Edits to a minibinder against a Caudoviricetes hydrolase

A glutamate stands out on one strand of the target, a charged side chain next to an isoleucine and a leucine. The target is a hydrolase from Caudoviricetes, and its partner here is a 75-residue minibinder. All structures and binding outcomes below are computed predictions, untested by experiment.

Target: MPPSKKKQKLESDFKSDTLQEIRDRLPGCEILHNDANYIQGIPDTLVVYGPNYGFLEFKRATGAAKQANQEWYIDKFNKMSYASFIQPENKEAVLNELQSALSHPRDTCAPKR

Starting binder: QESLLERLSRVYRRNGFRVREVPPPPGEPNVDRVAVAERGRKRFTLKQDKHNRNALYLIIRGPNGDEALPTTAIQ

A model of the two together, with the target as the first chain:
Amino acid sequence: MPPSKKKQKLESDFKSDTLQEIRDRLPGCEILHNDANYIQGIPDTLVVYGPNYGFLEFKRATGAAKQANQEWYIDKFNKMSYASFIQPENKEAVLNELQSALSHPRDTCAPKR
Amino acid sequence: QESLLERLSRVYRRNGFRVREVPPPPGEPNVDRVAVAERGRKRFTLKQDKHNRNALYLIIRGPNGDEALPTTAIQ
């Protein structure tokens, strides 16, 4: 069996397991897939929980290529709410941060003029 | 079958948002229904895709303007 088939299975299991863990941590959340073909570089996953939202960009491993526009969108959305890259090496830390931010968010929007 | 707009509207209403339906803008033929959810400074506009009940454009109001996100529900 070729090695790429085993690697693809592990990556699919990671995303699937992570999405299920998000549902367990944030019961009643809605998980949405963003269409990167429409807005290049947008994080691929949006989690909606009550009045709050968070973005995740799934990466296969620490050191996987990050496009500059992906980093820009992650930084932008972190100023509005929560956003992060997520890979197996930081999964637990990111899910802890996501759960905290969506359960007890801080208002990061600039004051209206 | 319940649309994504209806599912998200229910979530926002349960969380204290005022959700109101507004006419779809002219020039967007692929948008069936539009709803606006507001609570304090938070505003989300939900533009239901006419042909895919599990897809919509989610407009998020931020400090530097609106961001339109074409999204689909993950089953």

The glutamate is the target's E30. At the start, the binder's first helix lies over E30, L32 and V48, while its fifth strand and the following loop form backbone hydrogen bonds with target I31, H33 and D35. Binder F44 and I60 rest against target Y53. Each round edits the incumbent, the best design so far, and is judged against it. Edits always name binder residues.

1. The pair N15->R and F44->W appears, in the prediction, to impair binding to the target. In the incumbent, N15 of the first helix lies against target G50, and F44 of the third strand against target Y53. Both replacements are bulkier and may be hard to accommodate, but the edited complex has no reliable pose from which to read contacts or assign blame. Neither edit is kept.

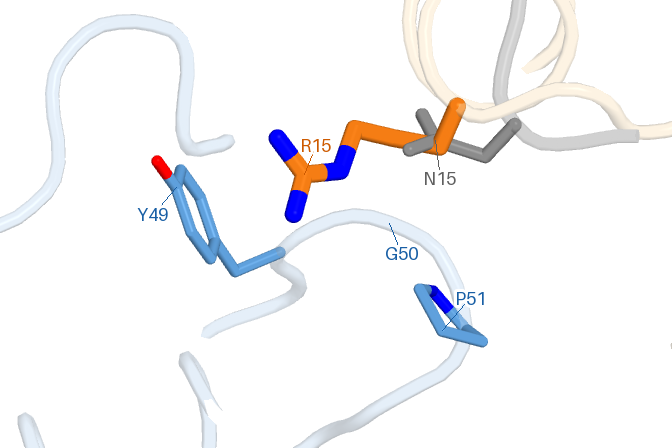
N15->R near Y49, G50 and P51, with the old side chain in gray, the new one in orange and the target's residues in blue. In every panel, a dashed line is a polar contact in that particular model; the text goes by what most predictions agree on, which may be fewer bonds.

2. If the binder undergoes V11->R and E67->V, its complex with the target is predicted to form much more readily. V11, in the first helix, only grazes target G50, whereas arginine reaches far enough to hydrogen-bond to the backbone of target G28 and form a salt bridge with E30. On the fifth strand, E67 gives up its packing and salt bridge with target K76, and the valine just brushes target I39. The longer reach at position 11 is a plausible benefit, but the two edits are not tested apart. Both enter the incumbent.

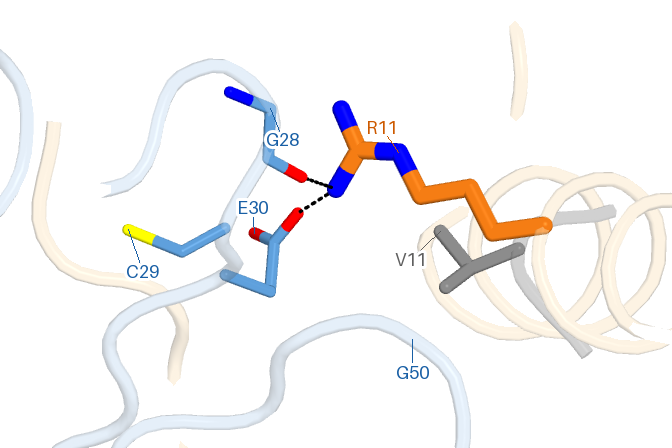
V11->R with target G28, C29, E30 and G50.

3. Note: A68->T is expected to strengthen the complex with the target. The alanine, on the fifth strand, hardly reaches target Y38 and I39, while threonine packs against Y38. Its branched side chain suits a strand and probably covers more of the aromatic ring. The gain comes even though binder R11 loses its salt bridge with target E30. T68 is carried forward.

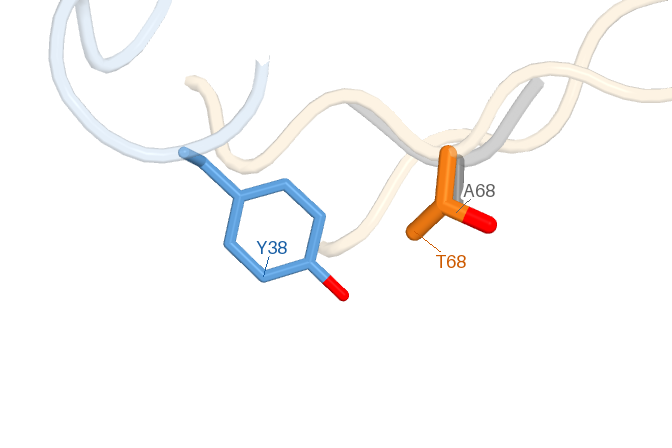
A68->T beside target Y38.

4. With F44->Y, predicted binding weakens. Tyrosine keeps the ring contact with target Y53 and adds a hydrogen bond to the backbone of target P51, so the contacts alone do not explain the loss. One possibility is that the hydroxyl pays more for leaving water than the new bond returns. F44 stays.

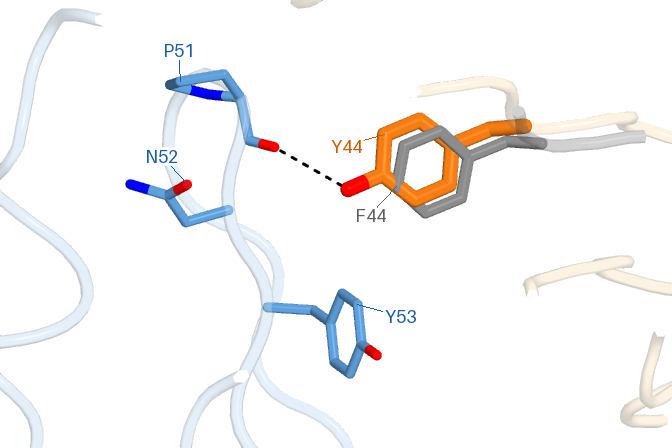
F44->Y with target P51, N52 and Y53.

5. L69->H appears to impair modelled binding severely. The leucine, on the fifth strand, packs against target I42 and F55. Histidine touches these and also target N34 and L46, while binder I60 and P63 lose contact with target F77. The likely difficulty is a polar ring set among largely hydrophobic neighbours, for which extra contact is poor compensation. The incumbent keeps L69.

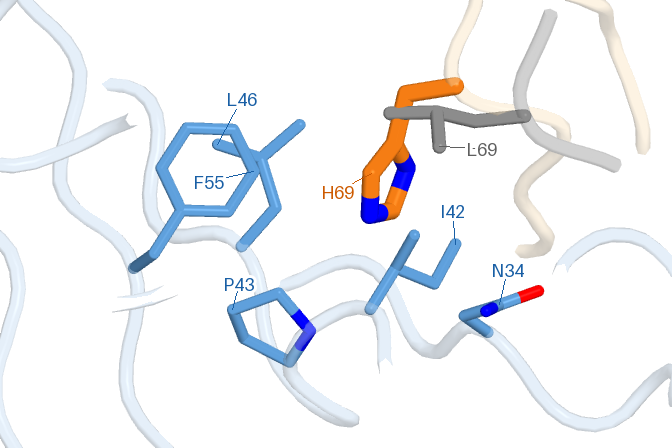
L69->H among target N34, I42, P43, L46 and F55.

6. If the binder undergoes L58->N, the complex is expected to form far less readily. Old and new side chains alike, on the fourth strand, make only marginal contact with target L32 and L46. The change shows elsewhere, as binder I60 leaves target F55 and F77. Leucine may support the binder's own hydrophobic packing in a way that an amide cannot, although this is an inference. The edit is dropped.

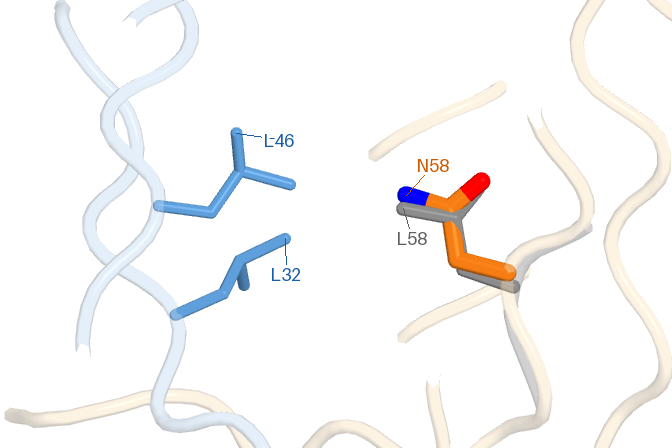
L58->N near target L32 and L46.

7. Note: N64->R together with L69->H is expected to weaken the complex greatly. N64, in a loop, grazes target W72, and the arginine finds no lasting partner. H69 this time loses the packing against target F55 and scarcely meets I42. Since the histidine alone causes a large predicted loss in round 5, it could account for this result, leaving the arginine's effect unknown. The incumbent stands.

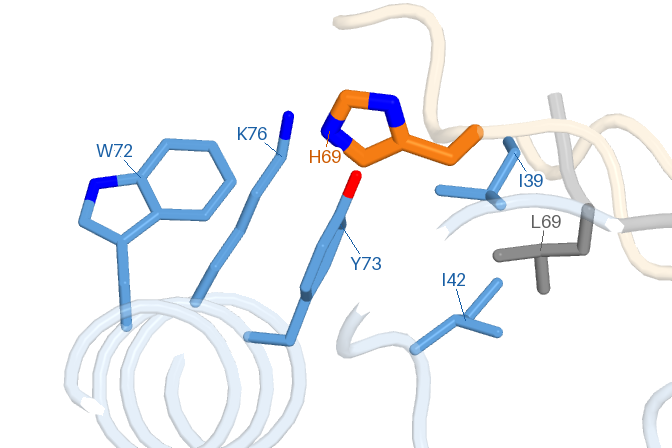
L69->H near target I39, I42, W72, Y73 and K76, with the old binder superimposed on the new pose.

8. With R39->H, binding weakens in the model. R39, on the second strand, forms a salt bridge with D107 in a loop near the end of the target chain. Histidine is shorter and mostly uncharged, and it holds no steady contact with the target. Loss of the charge pair may contribute, though binder I60 also slips off target F55 and F77. R39 is retained.

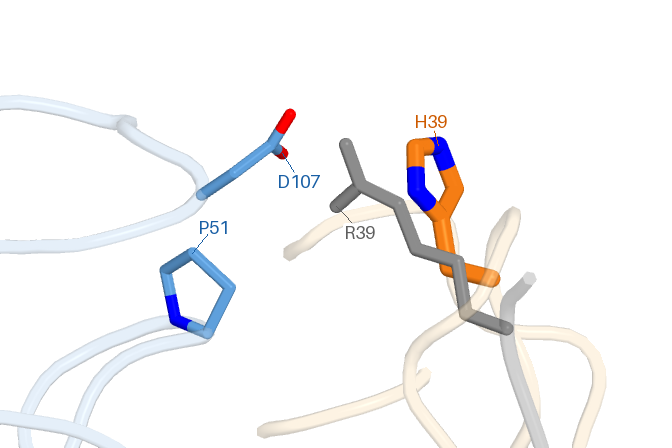
R39->H with target P51 and D107.

9. F44->L appears to impair predicted binding. Leucine is hydrophobic, but it fails to maintain the contact that phenylalanine makes with target Y53. Taken with round 4, this suggests that the position prefers the reach and flat face of an aromatic ring, without an added hydroxyl. The incumbent is unchanged.

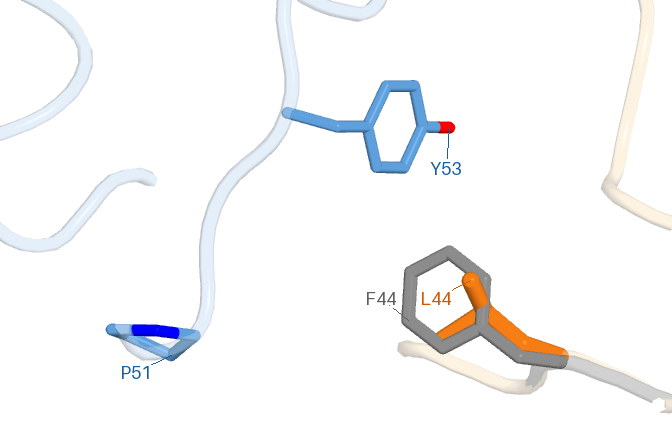
F44->L near target P51 and Y53.

10. If the binder undergoes R39->Y and F44->I, the complex is predicted to form much less readily. Y39 exchanges the salt bridge with target D107 for packing against target A110, and I44, like leucine before it, loses hold of Y53. Both positions have already suffered from other single replacements, so each edit may contribute, in unknown proportion. Both are discarded.

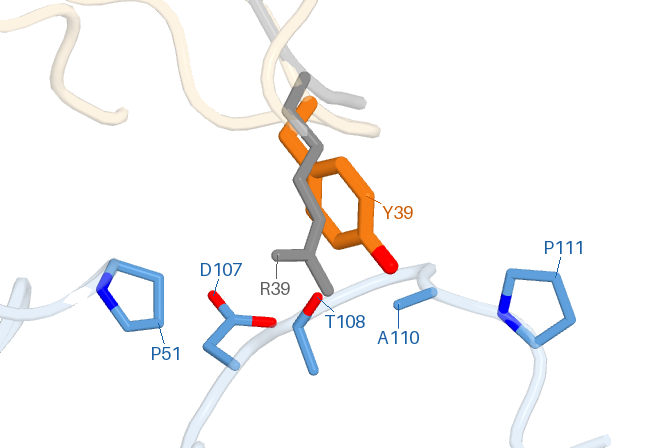
R39->Y with target P51, D107, T108, A110 and P111.

11. Note: N15->H combined with A73->T is expected to weaken the complex. Histidine lies against target G50 and P51 just as asparagine does. A73, on the fifth strand, only skims target E30, I31 and L32, and threonine adds a hydrogen bond to E30. Nothing in these contacts accounts for the decline, and neither edit can be singled out. The incumbent remains.

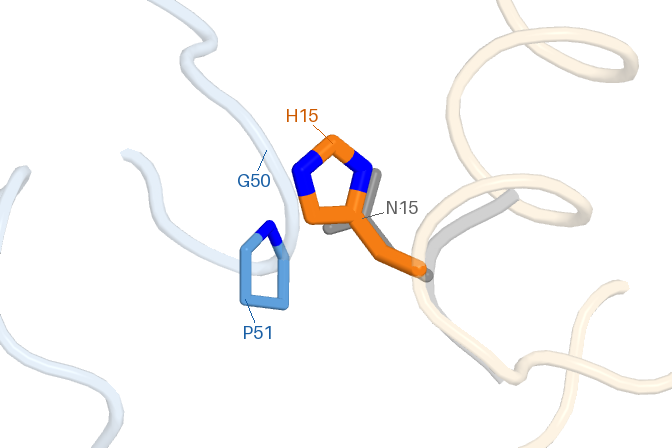
N15->H against target G50 and P51.

12. With I74->V, computed binding weakens. I74 follows the fifth strand and packs against target L19, I31 and H33. Valine preserves the backbone hydrogen bond to I31 and picks up target L32, but no longer reaches L19 on the neighbouring helix. Being one carbon shorter, it probably fills this hydrophobic spot less well. I74 stays.

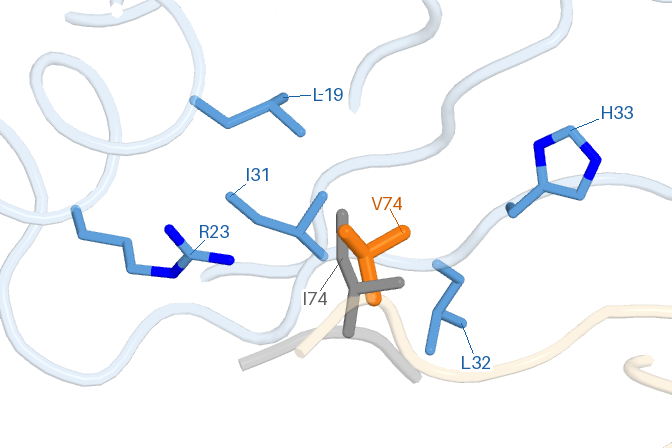
I74->V with target L19, R23, I31, L32 and H33.

13. P70->A appears, by prediction, to improve binding to the target. Alanine keeps the backbone hydrogen bond with target D35 and the packing against Y38, giving up only the packing against D35. Elsewhere, binder R11, Y57 and I60 gain contact with target V48, Y38 and M80, respectively, while I60 leaves target F77 and binder K42 loses its hydrogen bonds to target P51 and N52. Proline restricts the backbone and fits poorly in many strands, so removing it may let the fifth strand settle more comfortably. A70 joins the incumbent.

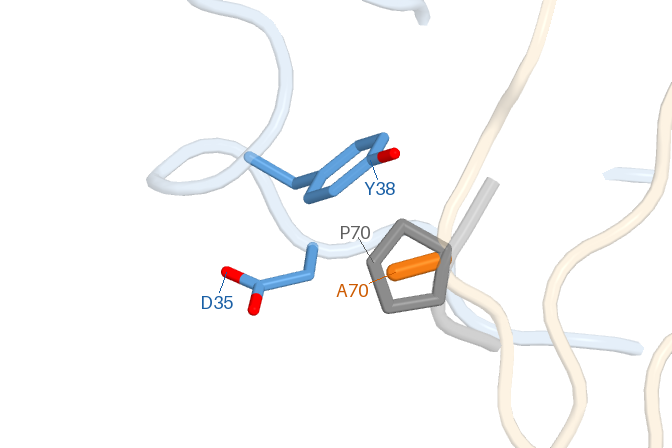
P70->A beside target D35 and Y38.

14. If the binder undergoes R7->W, its complex with the target is expected to form far less readily. R7, in the first helix, makes a salt bridge with target E30. Tryptophan can lie against the glutamate but offers it no countercharge, which is the likely cost. Binder R11 also withdraws from target V48 and G50, and binder T71 loses its hydrogen bond to the backbone of target H33. The edit is rejected.

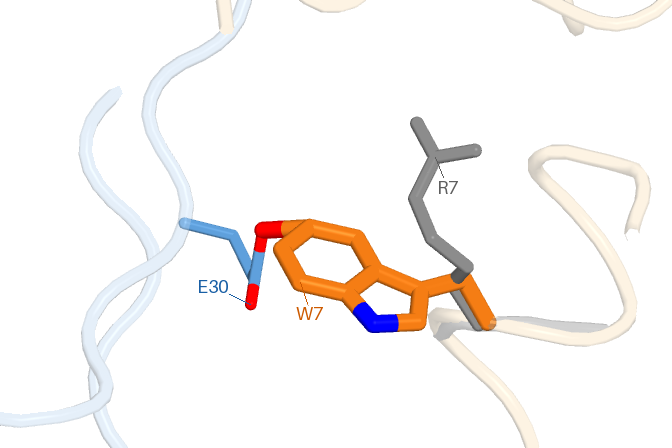
R7->W at target E30, with the old binder superimposed on the new pose.

15. Note: R39->K with P63->Y is expected to leave the strength of the complex about unchanged. In this incumbent, R39 has only a faint contact with target P51 and D107, so little may be lost when lysine, also positive, finds no steady partner. In a binder loop, P63 grazes target M80, and tyrosine packs against both K79 and M80. The edits may each be neutral or may offset one another. Neither is adopted.

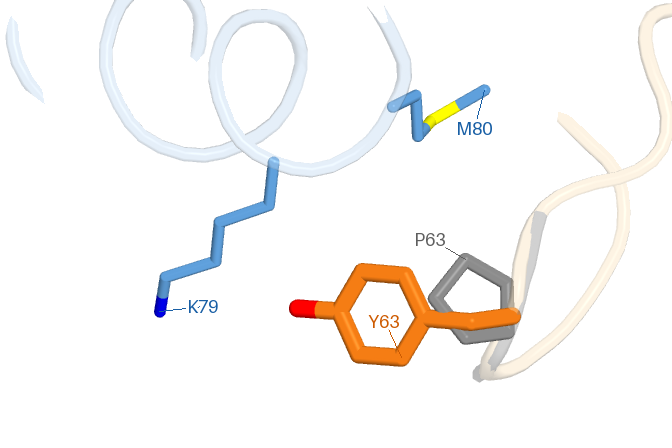
P63->Y against target K79 and M80.

16. With I60->V and I74->F, predicted binding weakens sharply. I60, on the fourth strand, packs against target Y53, F55 and M80, whereas valine loses these contacts and merely brushes F77. F74 keeps the backbone bond to target I31 and extends its packing from I31 and H33 to K15, L19 and L32. Lost hydrophobic contact at position 60 could be responsible, as could crowding at 74, and the round cannot separate them. Both isoleucines remain.

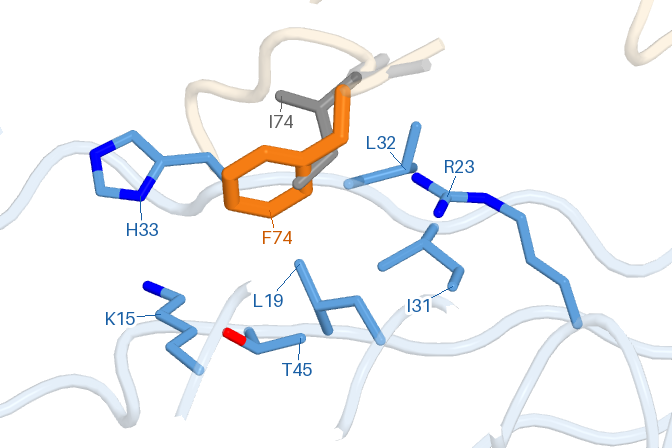
I74->F among target K15, L19, R23, I31, L32, H33 and T45.

17. L8->V appears to impair binding in the model. L8, in the first helix, packs against target E30, which the shorter valine hardly reaches. Binder R11 regains its salt bridge with E30 but leaves target V48 and G50. Valine's smaller reach and lower preference for helices may both unsettle this part of the interface. L8 is kept.

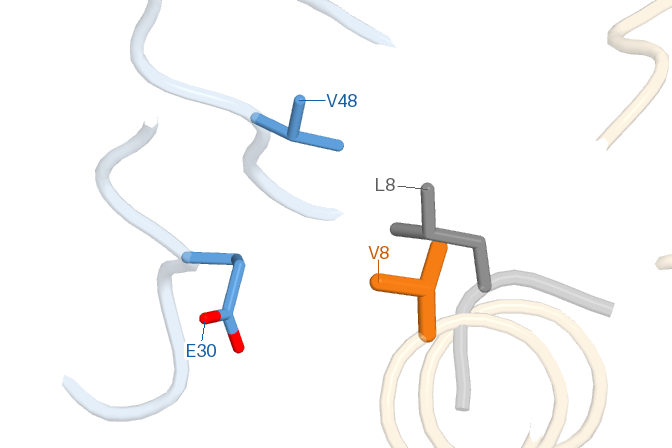
L8->V near target E30 and V48.

18. If the binder undergoes R7->Y, the complex is predicted to form much less readily. Tyrosine packs against target E30 and hydrogen-bonds to it, but the salt bridge is gone, and binder R11 and T71 lose the same contacts as in round 14. The two aromatic replacements together suggest that this position needs the charge or flexibility of arginine, which a neutral hydrogen bond does not replace. R7 stays.

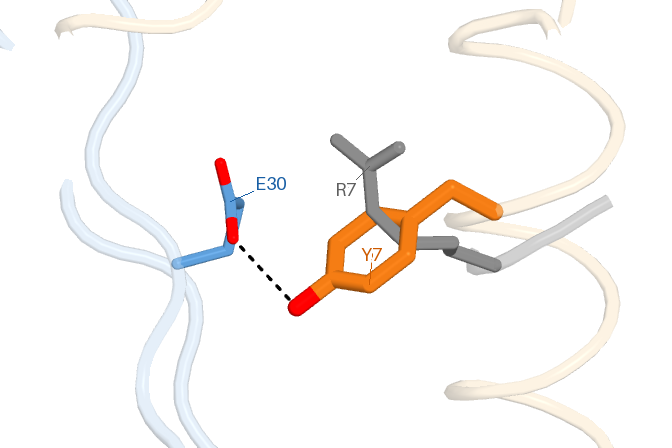
R7->Y at target E30.

19. Note: A73->L is expected to leave binding essentially unchanged. Leucine, like alanine, only skims target E30, I31 and L32, so its extra bulk seems to find little to pack against. Binder R11 trades its contact with target V48 for packing and a salt bridge with E30, to no net predicted benefit. The incumbent keeps A73.

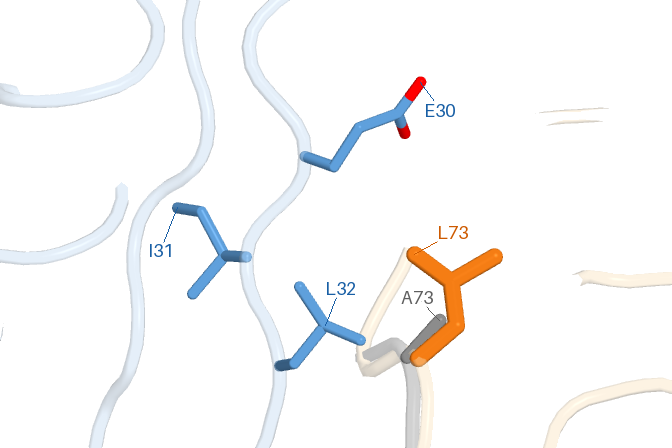
A73->L near target E30, I31 and L32.

The best design overall is the incumbent from round 13, carrying V11->R, E67->V, A68->T and P70->A. It is predicted to bind much better than the starting binder, and its interface is modelled with confidence.

Final binder: QESLLERLSRRYRRNGFRVREVPPPPGEPNVDRVAVAERGRKRFTLKQDKHNRNALYLIIRGPNGDVTLATTAIQ

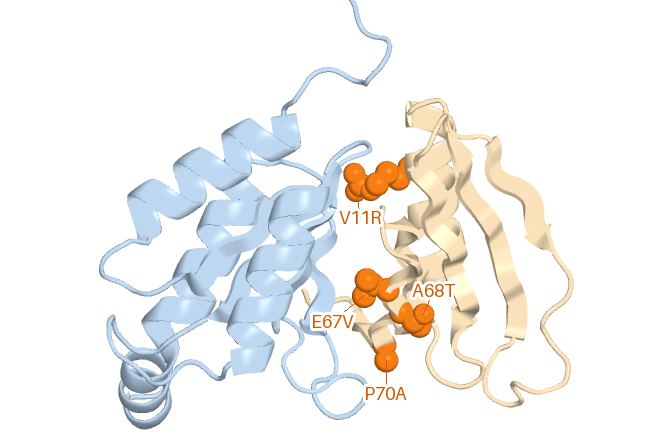
The whole final complex, with the target in pale blue, the binder in pale orange and the side chains that differ from the start as orange spheres.

The predictions favor a binder that pairs with the target's backbone at I31, H33 and D35, here through binder positions 74, 72 and 70. Along that stretch they prefer threonine at 68 against target Y38, leucine at 69 against target F55, alanine over proline at 70, and isoleucine at 74. On the first helix, they favor arginine at 7 to pair with target E30, with leucine at 8 packed alongside. Arginine at 11, reaching the backbone of target G28, and valine at 67, against target F77, are supported as a pair. The salt bridge from R11 to E30 is a poor guide, since it returns in several designs predicted to be weaker.

The target's hydrophobic surface around Y53, F55 and M80 is best served, among the designs tried, by phenylalanine at 44 and isoleucine at 60, with leucine at 58 probably giving structural support. The predictions argue against aromatic residues at 7, polar ones at 58 and 69, shorter ones at 8 and 74, and either an aliphatic side chain or an added hydroxyl at 44. They favor matching each side chain's size and chemistry to its surroundings over simply adding contacts.